The target is a cupin domain-containing protein from an unclassified Mesorhizobium, and the sequence used here may be just one domain of it. Its binding site spans several strands and neighbouring loops, with a mixture of aromatic, aliphatic and polar side chains.

Target sequence: MQIAAINGAAELCIFEQWVGPGTGAPTHAHAVEEVLTVIAGEAEMWIDDRRAVLTAGQSLIIPAHCKHGFRNVGSGTLHIHAVLASPIFEASFDGAAEPVKRWTP

The starting design is an 85-residue minibinder: GADEEVTIRYRSGGKTVEITVPAKELLDHPEKIADAVRKAAEAKGFKPKHIKLILDDIRSGAKLAKKYGDWFLNQLSDSIFDFPK

In silico complex, binder last:
């Protein structure tokens, strides 16, 4: 399921990911707050230098502008649910001049 | 990674367009894949404004995946946008 400005959202972006073992999201930041929830599997998540392993039903609040990422540390599929406090997906990567944006109208 | 298949899905008015292609084909030839999706969406009666948004999303996702890697392929592969009336 995905909700964003592209399909009518005004304030929130909501998406899910199914991630294979050993892969994940590289370190990035958002201009808005994000909530990541593990629906199934085991994720190592980091914000700056802090790390934790999250499992099903656990959530992490990622403050705006904080560098973060995650990696599937389990042997099965990692199922992640994400909410951004913006109607579009946007992300900033180290070394990039501009943020990437997705799912605009 | 790039050796895997990607399944692209979009939904509008209760109808679904789905295409499965090698990731490398999407990364190397995004317009070919977009054209295939456009034809399928037209055949299923998707509104022209939804088709435009779908094609733009495919192009954007492929460009980002080529530049930034597999995380953006994942965003395409398992995403289903439902476009309202």
């Amino acid at each position: 399921m995905q909700i964003a400005a592209i399909n009518g959202a005004a304030e929130l972006c909501i998406f899910e990911q199914w991630v294979g073992p050993g892969t994940g999201a590289p370190t990035h930041a958002h201009a808005v707050e994000e909530v990541l929830t593990v629906i199934a599997g085991e994720a190592e998540m980091w914000i700056d230098d802090r790390r934790a392993v999250l499992t099903a039903g656990q959530s992490l609040i990622i403050p705006a502008h904080c560098k973060h990422g995650f990696r599937n540390v389990g042997s099965g599929t990692l199922h992640i649910h994400a909410v951004l406090a913006s109607p579009i997906f946007e992300a900033s990567f180290d070394g990039a001049a501009e943020p990437v944006k997705r799912w605009t109208p | 990674g790039a050796d895997e298949e990607v399944t692209i899905r979009y939904r509008s008015g209760g109808k679904t367009v789905e295409i499965t292609v090698p990731a490398k084909e999407l990364l190397d030839h995004p317009e070919k894949i977009a054209d295939a999706v456009r034809k399928a969406a037209e055949a299923k009666g998707f509104k022209p404004k939804h088709i435009k948004l779908i094609l733009d999303d495919i192009r954007s996702g492929a460009k980002l995946a080529k530049k930034y890697g597999d995380w953006f392929l994942n965003q395409l592969s398992d995403s289903i946008f439902d476009f309202p009336k």

All structures and binding outcomes here are computational estimates, and none has been measured.

The binder initially meets the target with its third helix, its fourth helix and the loop that follows. Helix 3 lies along the target's Val100, Arg102 and Trp103, helix 4 reaches Gln17, Trp18, Phe89 and Phe93, and the loop rests against Gln2, Ile6 and Asn7. Each candidate is made by editing the best design so far and is compared with it.

The first candidate has proline in place of Ser60 in helix 3 and tyrosine in place of Ile80 in the loop. Predicted binding is reduced. Both original residues only graze the target. The tyrosine gains contact with the target's Asn7, but the binder's Leu53, Phe72 and Phe81 give up some packing. Proline cannot donate a backbone hydrogen bond and may disturb the helix, although its effect is not isolated.

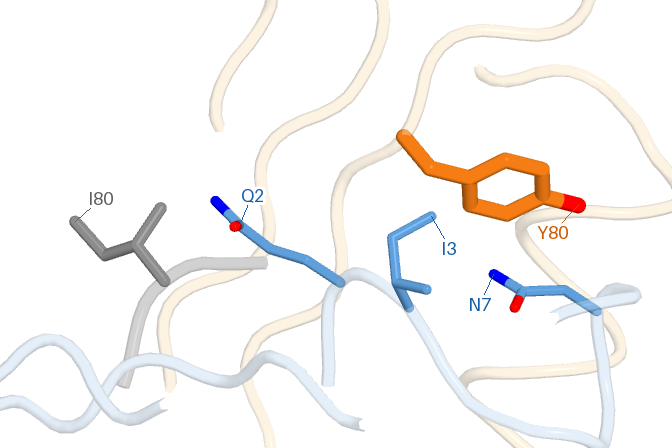
Tyrosine in place of Ile80 near target Gln2, Ile3 and Asn7, with the old binder overlaid on the new pose, the old side chain gray, the new one orange and target residues blue. Dashes in these pictures mark polar contacts in a single prediction; some don't hold up in repeat predictions, and the text doesn't count them.

With valine in place of Ile80, predicted binding is essentially unchanged. Isoleucine only brushes the target's Gln2, and valine is similarly peripheral to Met1 and Gln2, so the shorter side chain probably has little to lose. The starting design stays.

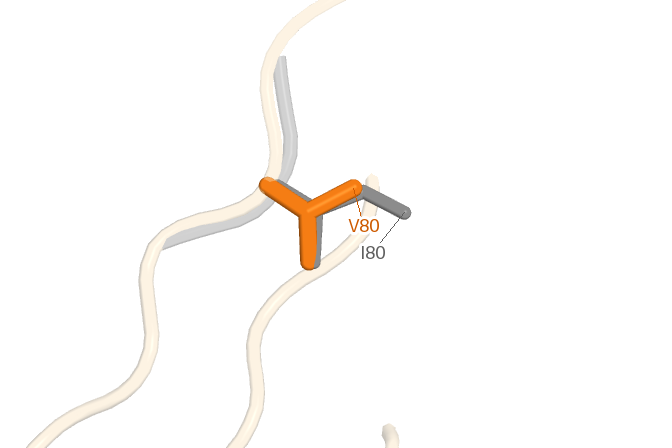
Valine in place of Ile80, with no target residue near enough to draw.

Next come valine in place of Asp78 in helix 4 and isoleucine in place of Phe83 in the loop, and predicted binding is reduced. Position 78 leaves the target's Trp18, position 83 leaves Ile6 and Asn7, and the binder shifts, losing the hydrogen bond from its Trp71 to the target's Gln17. The branched replacements may fit these surfaces poorly, and new contacts elsewhere apparently do not compensate.

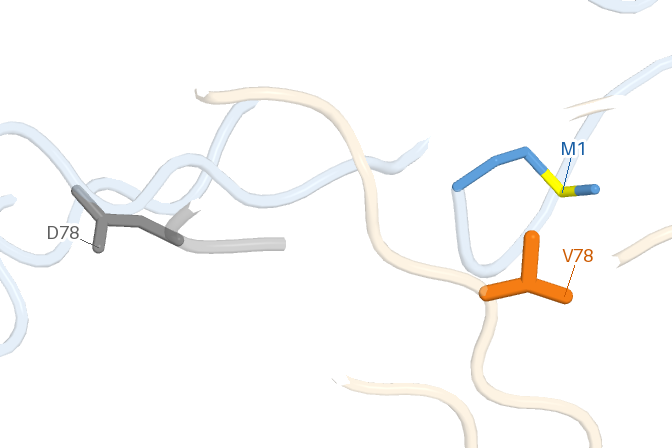
Valine in place of Asp78 near target Met1, with the old binder overlaid on the new pose.

Leucine in place of Asp57, in helix 3, greatly reduces predicted binding. The aspartate forms a salt bridge with the target's Arg102 and a hydrogen bond to Trp103. Leucine's side chain can make neither, which probably explains why the binder can no longer be placed reliably.

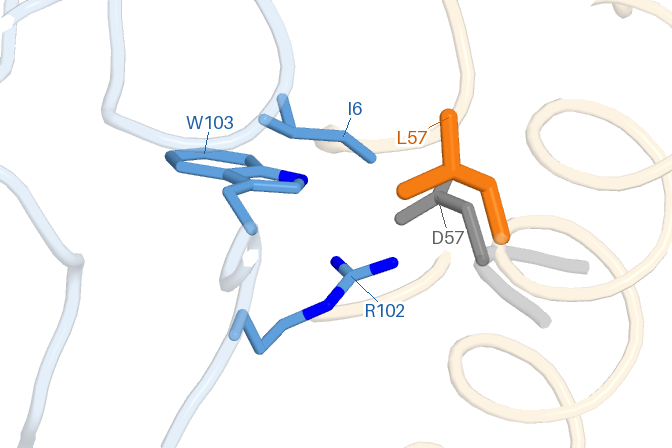
Leucine in place of Asp57, with target Ile6, Arg102 and Trp103.

Farther along helix 3, aspartate in place of Leu64 improves predicted binding. Leucine lies against the target's Val100 and Arg102, whereas aspartate keeps only the Val100 contact. A negative charge near the arginine may be favorable, but no salt bridge from this position appears here, so the contacts do not fully explain the gain. Asp64 is carried forward.

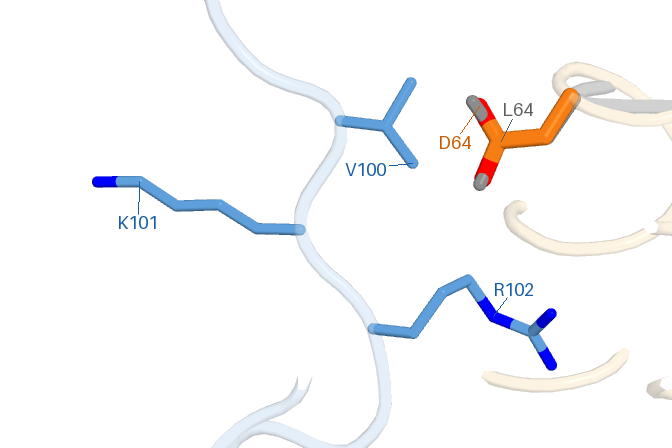
Aspartate in place of Leu64, with target Val100, Lys101 and Arg102.

A candidate with aspartate in place of Gly61 and leucine in place of Phe81 has sharply reduced predicted binding. Gly61, in helix 3, skims the target's Arg102, while Phe81, in the loop, covers a patch that includes Ile6, Asn7 and Trp103. Crowding at 61 or lost packing at 81 could be responsible, but there is no dependable model of the complex to consult.

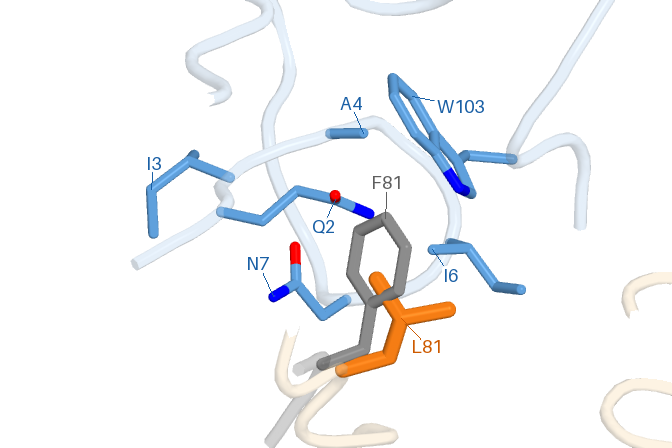
Leucine in place of Phe81, with target Gln2, Ile3, Ala4, Ile6, Asn7 and Trp103.

Valine in place of Gln75, in helix 4, is combined with tyrosine in place of Phe81. Predicted binding is greatly reduced, and the binder's placement becomes uncertain. Valine cannot reproduce the glutamine's hydrogen bond to the target's Arg102, and tyrosine adds a hydroxyl to a well-surrounded ring. Either could be costly.

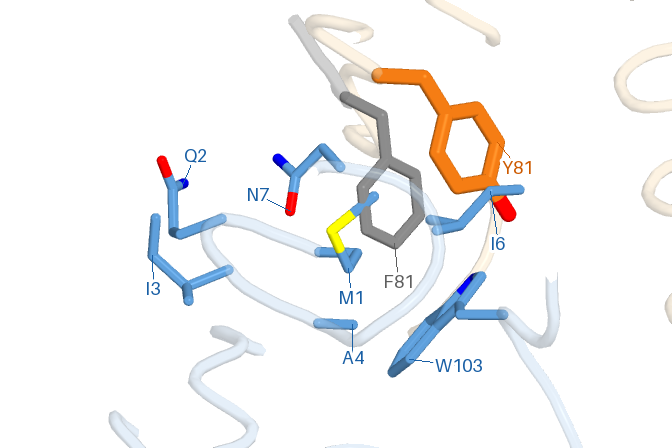
Tyrosine in place of Phe81, with target residues including Gln2, Ile6, Asn7 and Trp103.

Glutamate in place of Asp57, together with isoleucine in place of Phe81, improves predicted binding. Glutamate preserves the salt bridge to the target's Arg102 and the hydrogen bond to Trp103, and it also rests against that tryptophan and bonds to its backbone. Isoleucine covers less than phenylalanine but keeps the target's Ile6 and Asn7. The longer reach of the acid is a plausible source of the gain, though neither edit is tested alone. Both are kept.

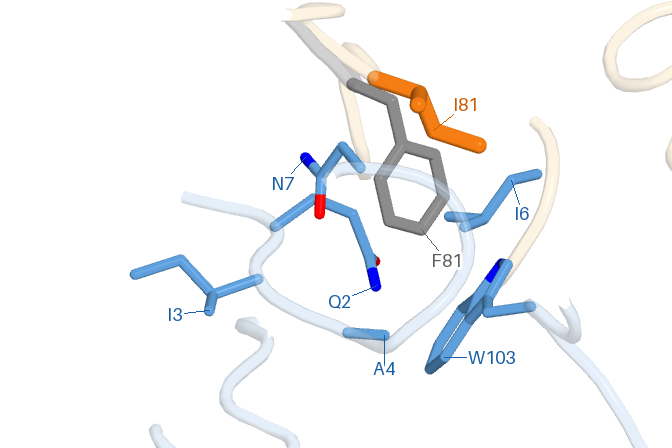
Isoleucine in place of Phe81, with target Gln2, Ile3, Ala4, Ile6, Asn7 and Trp103.

The next candidate carries isoleucine in place of Asp64 and tyrosine in place of Gln75, and its predicted binding is much reduced. In the best design so far, Asp64 now forms a salt bridge with the target's Arg102, and Gln75 hydrogen-bonds to the same arginine. Both links vanish. Tyrosine finds the target's Phe15, Gln17 and Phe89, but the binder's Trp71 loses contacts, suggesting that extra bulk is a poor exchange for these polar interactions.

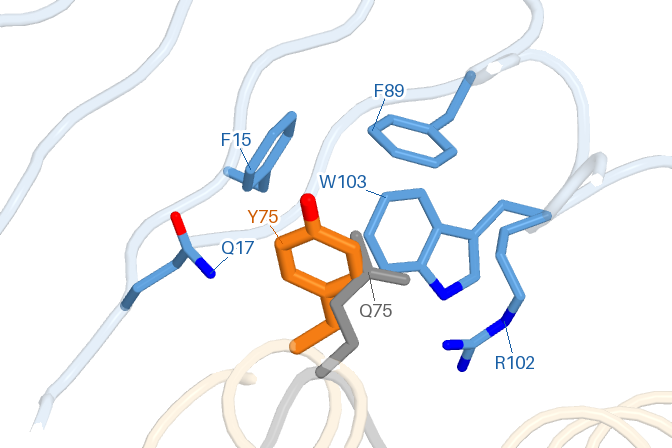
Tyrosine in place of Gln75, with target Phe15, Gln17, Phe89, Arg102 and Trp103.

With methionine in place of Tyr68 in helix 3 and arginine in place of Phe72 in helix 4, predicted binding is greatly reduced. The original rings together cover the target's Phe89, Phe93 and Val100. No reliable arrangement emerges after the edits, perhaps because they remove aromatic packing and bring a charge to a hydrophobic patch.

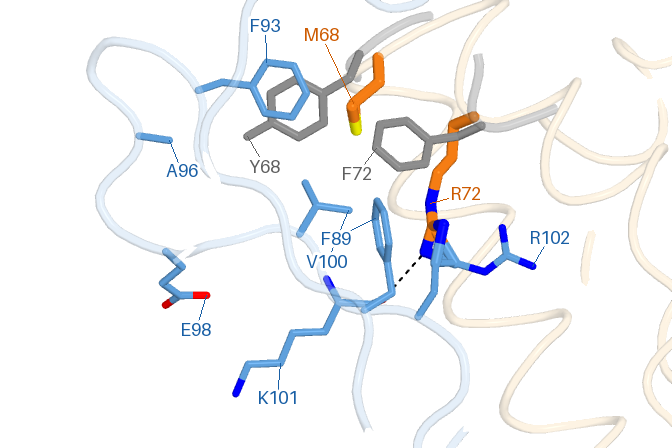
Arginine in place of Phe72 and methionine in place of Tyr68, with target residues including Phe89, Phe93 and Val100.

Asparagine in place of Asp56 and glutamate in place of Ser60, both in helix 3, give improved predicted binding. Position 56 goes from no stable contact to a glancing one with the target's Thr104, and position 60 stays at the fringe of Arg102. The binder's Glu57 even loses a hydrogen bond to the target's Trp103, while keeping the one to its backbone. The contacts do not explain the gain, though moving negative charge toward the arginine might help. Both edits are retained.

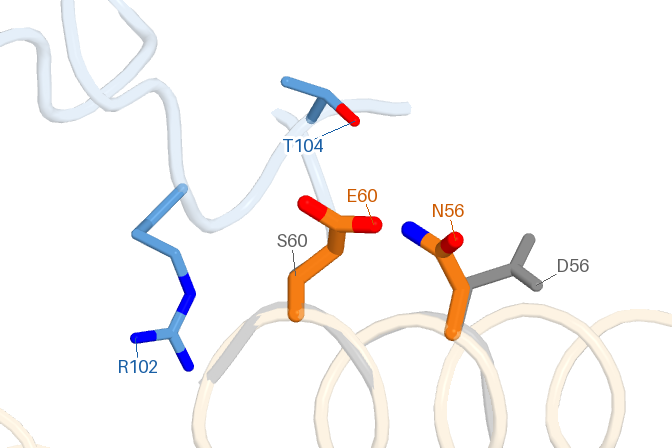
Glutamate in place of Ser60 and asparagine in place of Asp56, with target Arg102 and Thr104.

Methionine in place of Glu57 leaves predicted binding strongly reduced. It still touches the target's Ile6 and Trp103, but the salt bridge to Arg102 and the hydrogen bond to the Trp103 backbone are gone. Together with the earlier leucine, this single edit suggests that position 57 needs its carboxylate and that packing alone is insufficient.

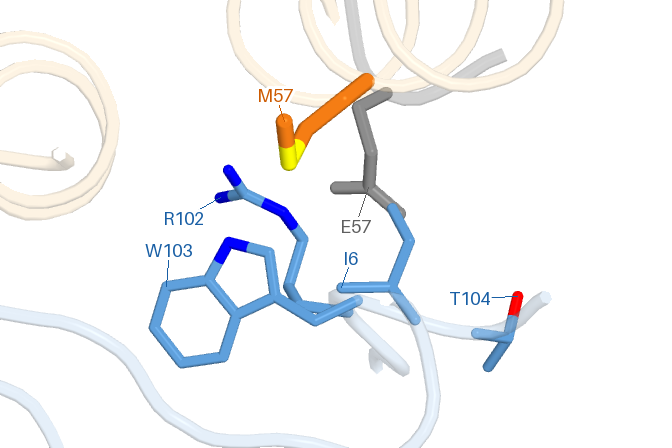
Methionine in place of Glu57, with target Ile6, Arg102, Trp103 and Thr104.

Helix 4 next receives glutamine in place of Phe72 and histidine in place of Gln75. Predicted binding is greatly reduced. Gln72 hardly reaches the hydrophobic patch that phenylalanine covers, and His75 settles among the target's aromatic rings without the hydrogen bond to Arg102. The binder's Trp71 also loses the target's Gln17 and His28, so the cost may be spread across the helix.

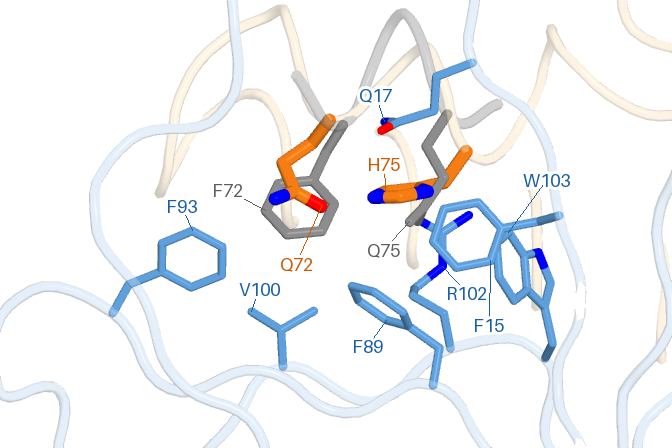
Histidine in place of Gln75 and glutamine in place of Phe72, with target residues including Phe15, Phe89, Phe93 and Arg102.

Tryptophan in place of Asp64, paired with glutamate in place of Asp78, sharply reduces predicted binding. Tryptophan stays against the target's Val100 but forfeits the salt bridge to Arg102. Glutamate still meets the target's Trp18, yet lacks the Gln17 contact and the hydrogen bond to the Trp18 backbone that Asp78 makes by this stage. Either loss may matter, and keeping a charge evidently need not keep its contacts.

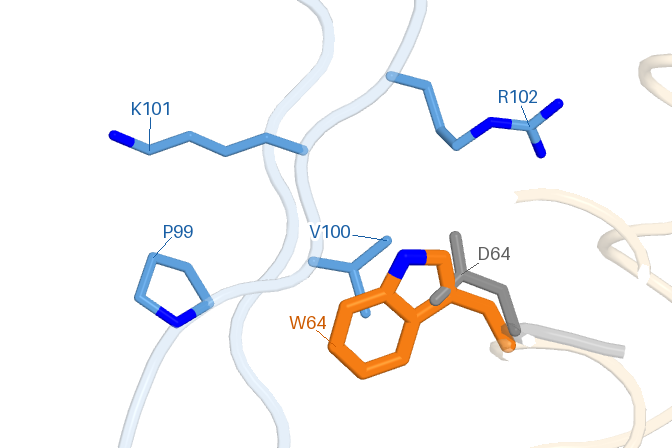
Tryptophan in place of Asp64, with target Pro99, Val100, Lys101 and Arg102.

For valine in place of Trp71 and leucine in place of Phe83, predicted binding is much reduced. From helix 4, the tryptophan spans the target's Gln17, Ala25, Pro26, His28, Phe89 and Phe93. Valine manages only Ala25 and a backbone hydrogen bond to Gln17, and is probably too small to fill the space. Leucine keeps the target's Ile6, but the loop loses much of its hold on Asn7, which may also contribute.

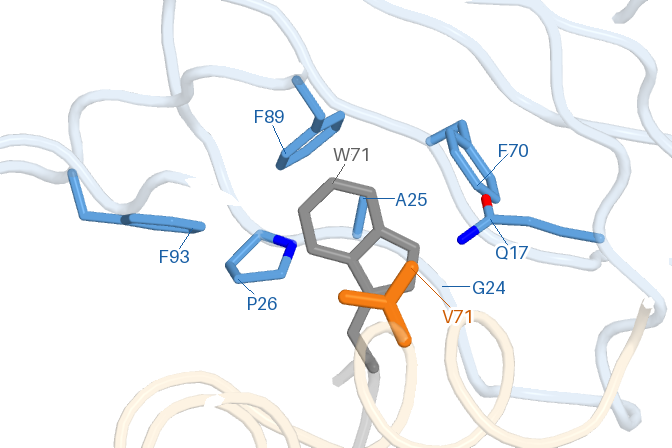
Valine in place of Trp71, with target residues including Gln17, Ala25, Pro26, Phe89 and Phe93.

A candidate with leucine in place of Glu57 and glycine in place of Phe72 shows greatly reduced predicted binding. Leucine retains packing against the target's Ile6 and Trp103 without the acid's polar links, and glycine offers no side chain to the hydrophobic patch. The binder shifts, and the contacts it picks up seem unable to replace those lost.

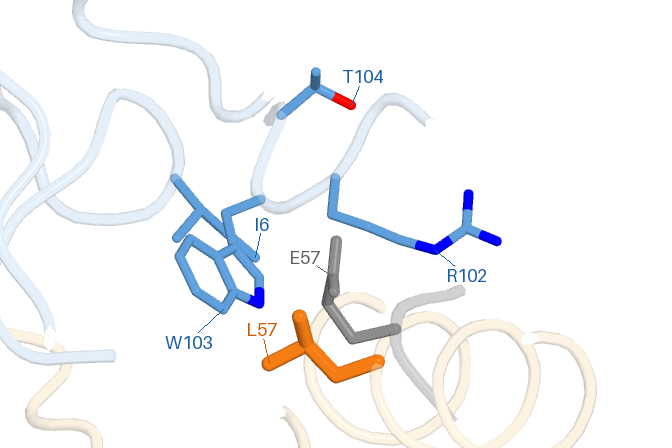
Leucine in place of Glu57, with target Ile6, Arg102, Trp103 and Thr104.

The best design overall carries Asn56, Glu57, Glu60, Asp64 and Ile81. Its predicted binding is greatly improved over the start, and its interface is modelled with confidence.

Final sequence: GADEEVTIRYRSGGKTVEITVPAKELLDHPEKIADAVRKAAEAKGFKPKHIKLILNEIREGAKDAKKYGDWFLNQLSDSIIDFPK

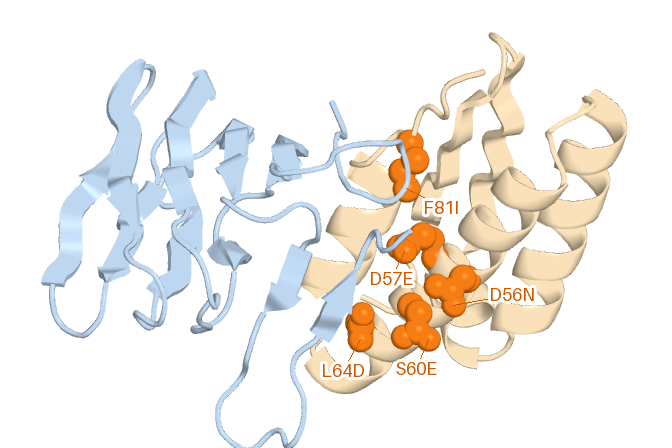
The whole final complex, with the target pale blue, the binder pale orange and side chains that differ from the start as orange spheres.

The predictions favor a binder that surrounds the target's Arg102 with acidic and polar partners. The clearest evidence is for an acid at binder position 57 and aspartate at 64, with Gln75 adding a hydrogen bond. Beside this polar cluster, they favor the binder's aromatic Tyr68, Trp71 and Phe72 over the target's Phe89, Phe93 and Val100, with the tryptophan also reaching Gln17. The binder's Asp78 suits the target's Trp18 backbone, and its hydrophobic Ile81 and Phe83 suit the target's Ile6 and Asn7. Apart from positions 57 and 64, these preferences rest on paired edits, as does the benefit of Asn56 and Glu60. The predictions argue against nonpolar residues at 57 or 64 and, less directly, against proline within helix 3, replacing Gln75, or trading the central aromatic rings for small or polar side chains.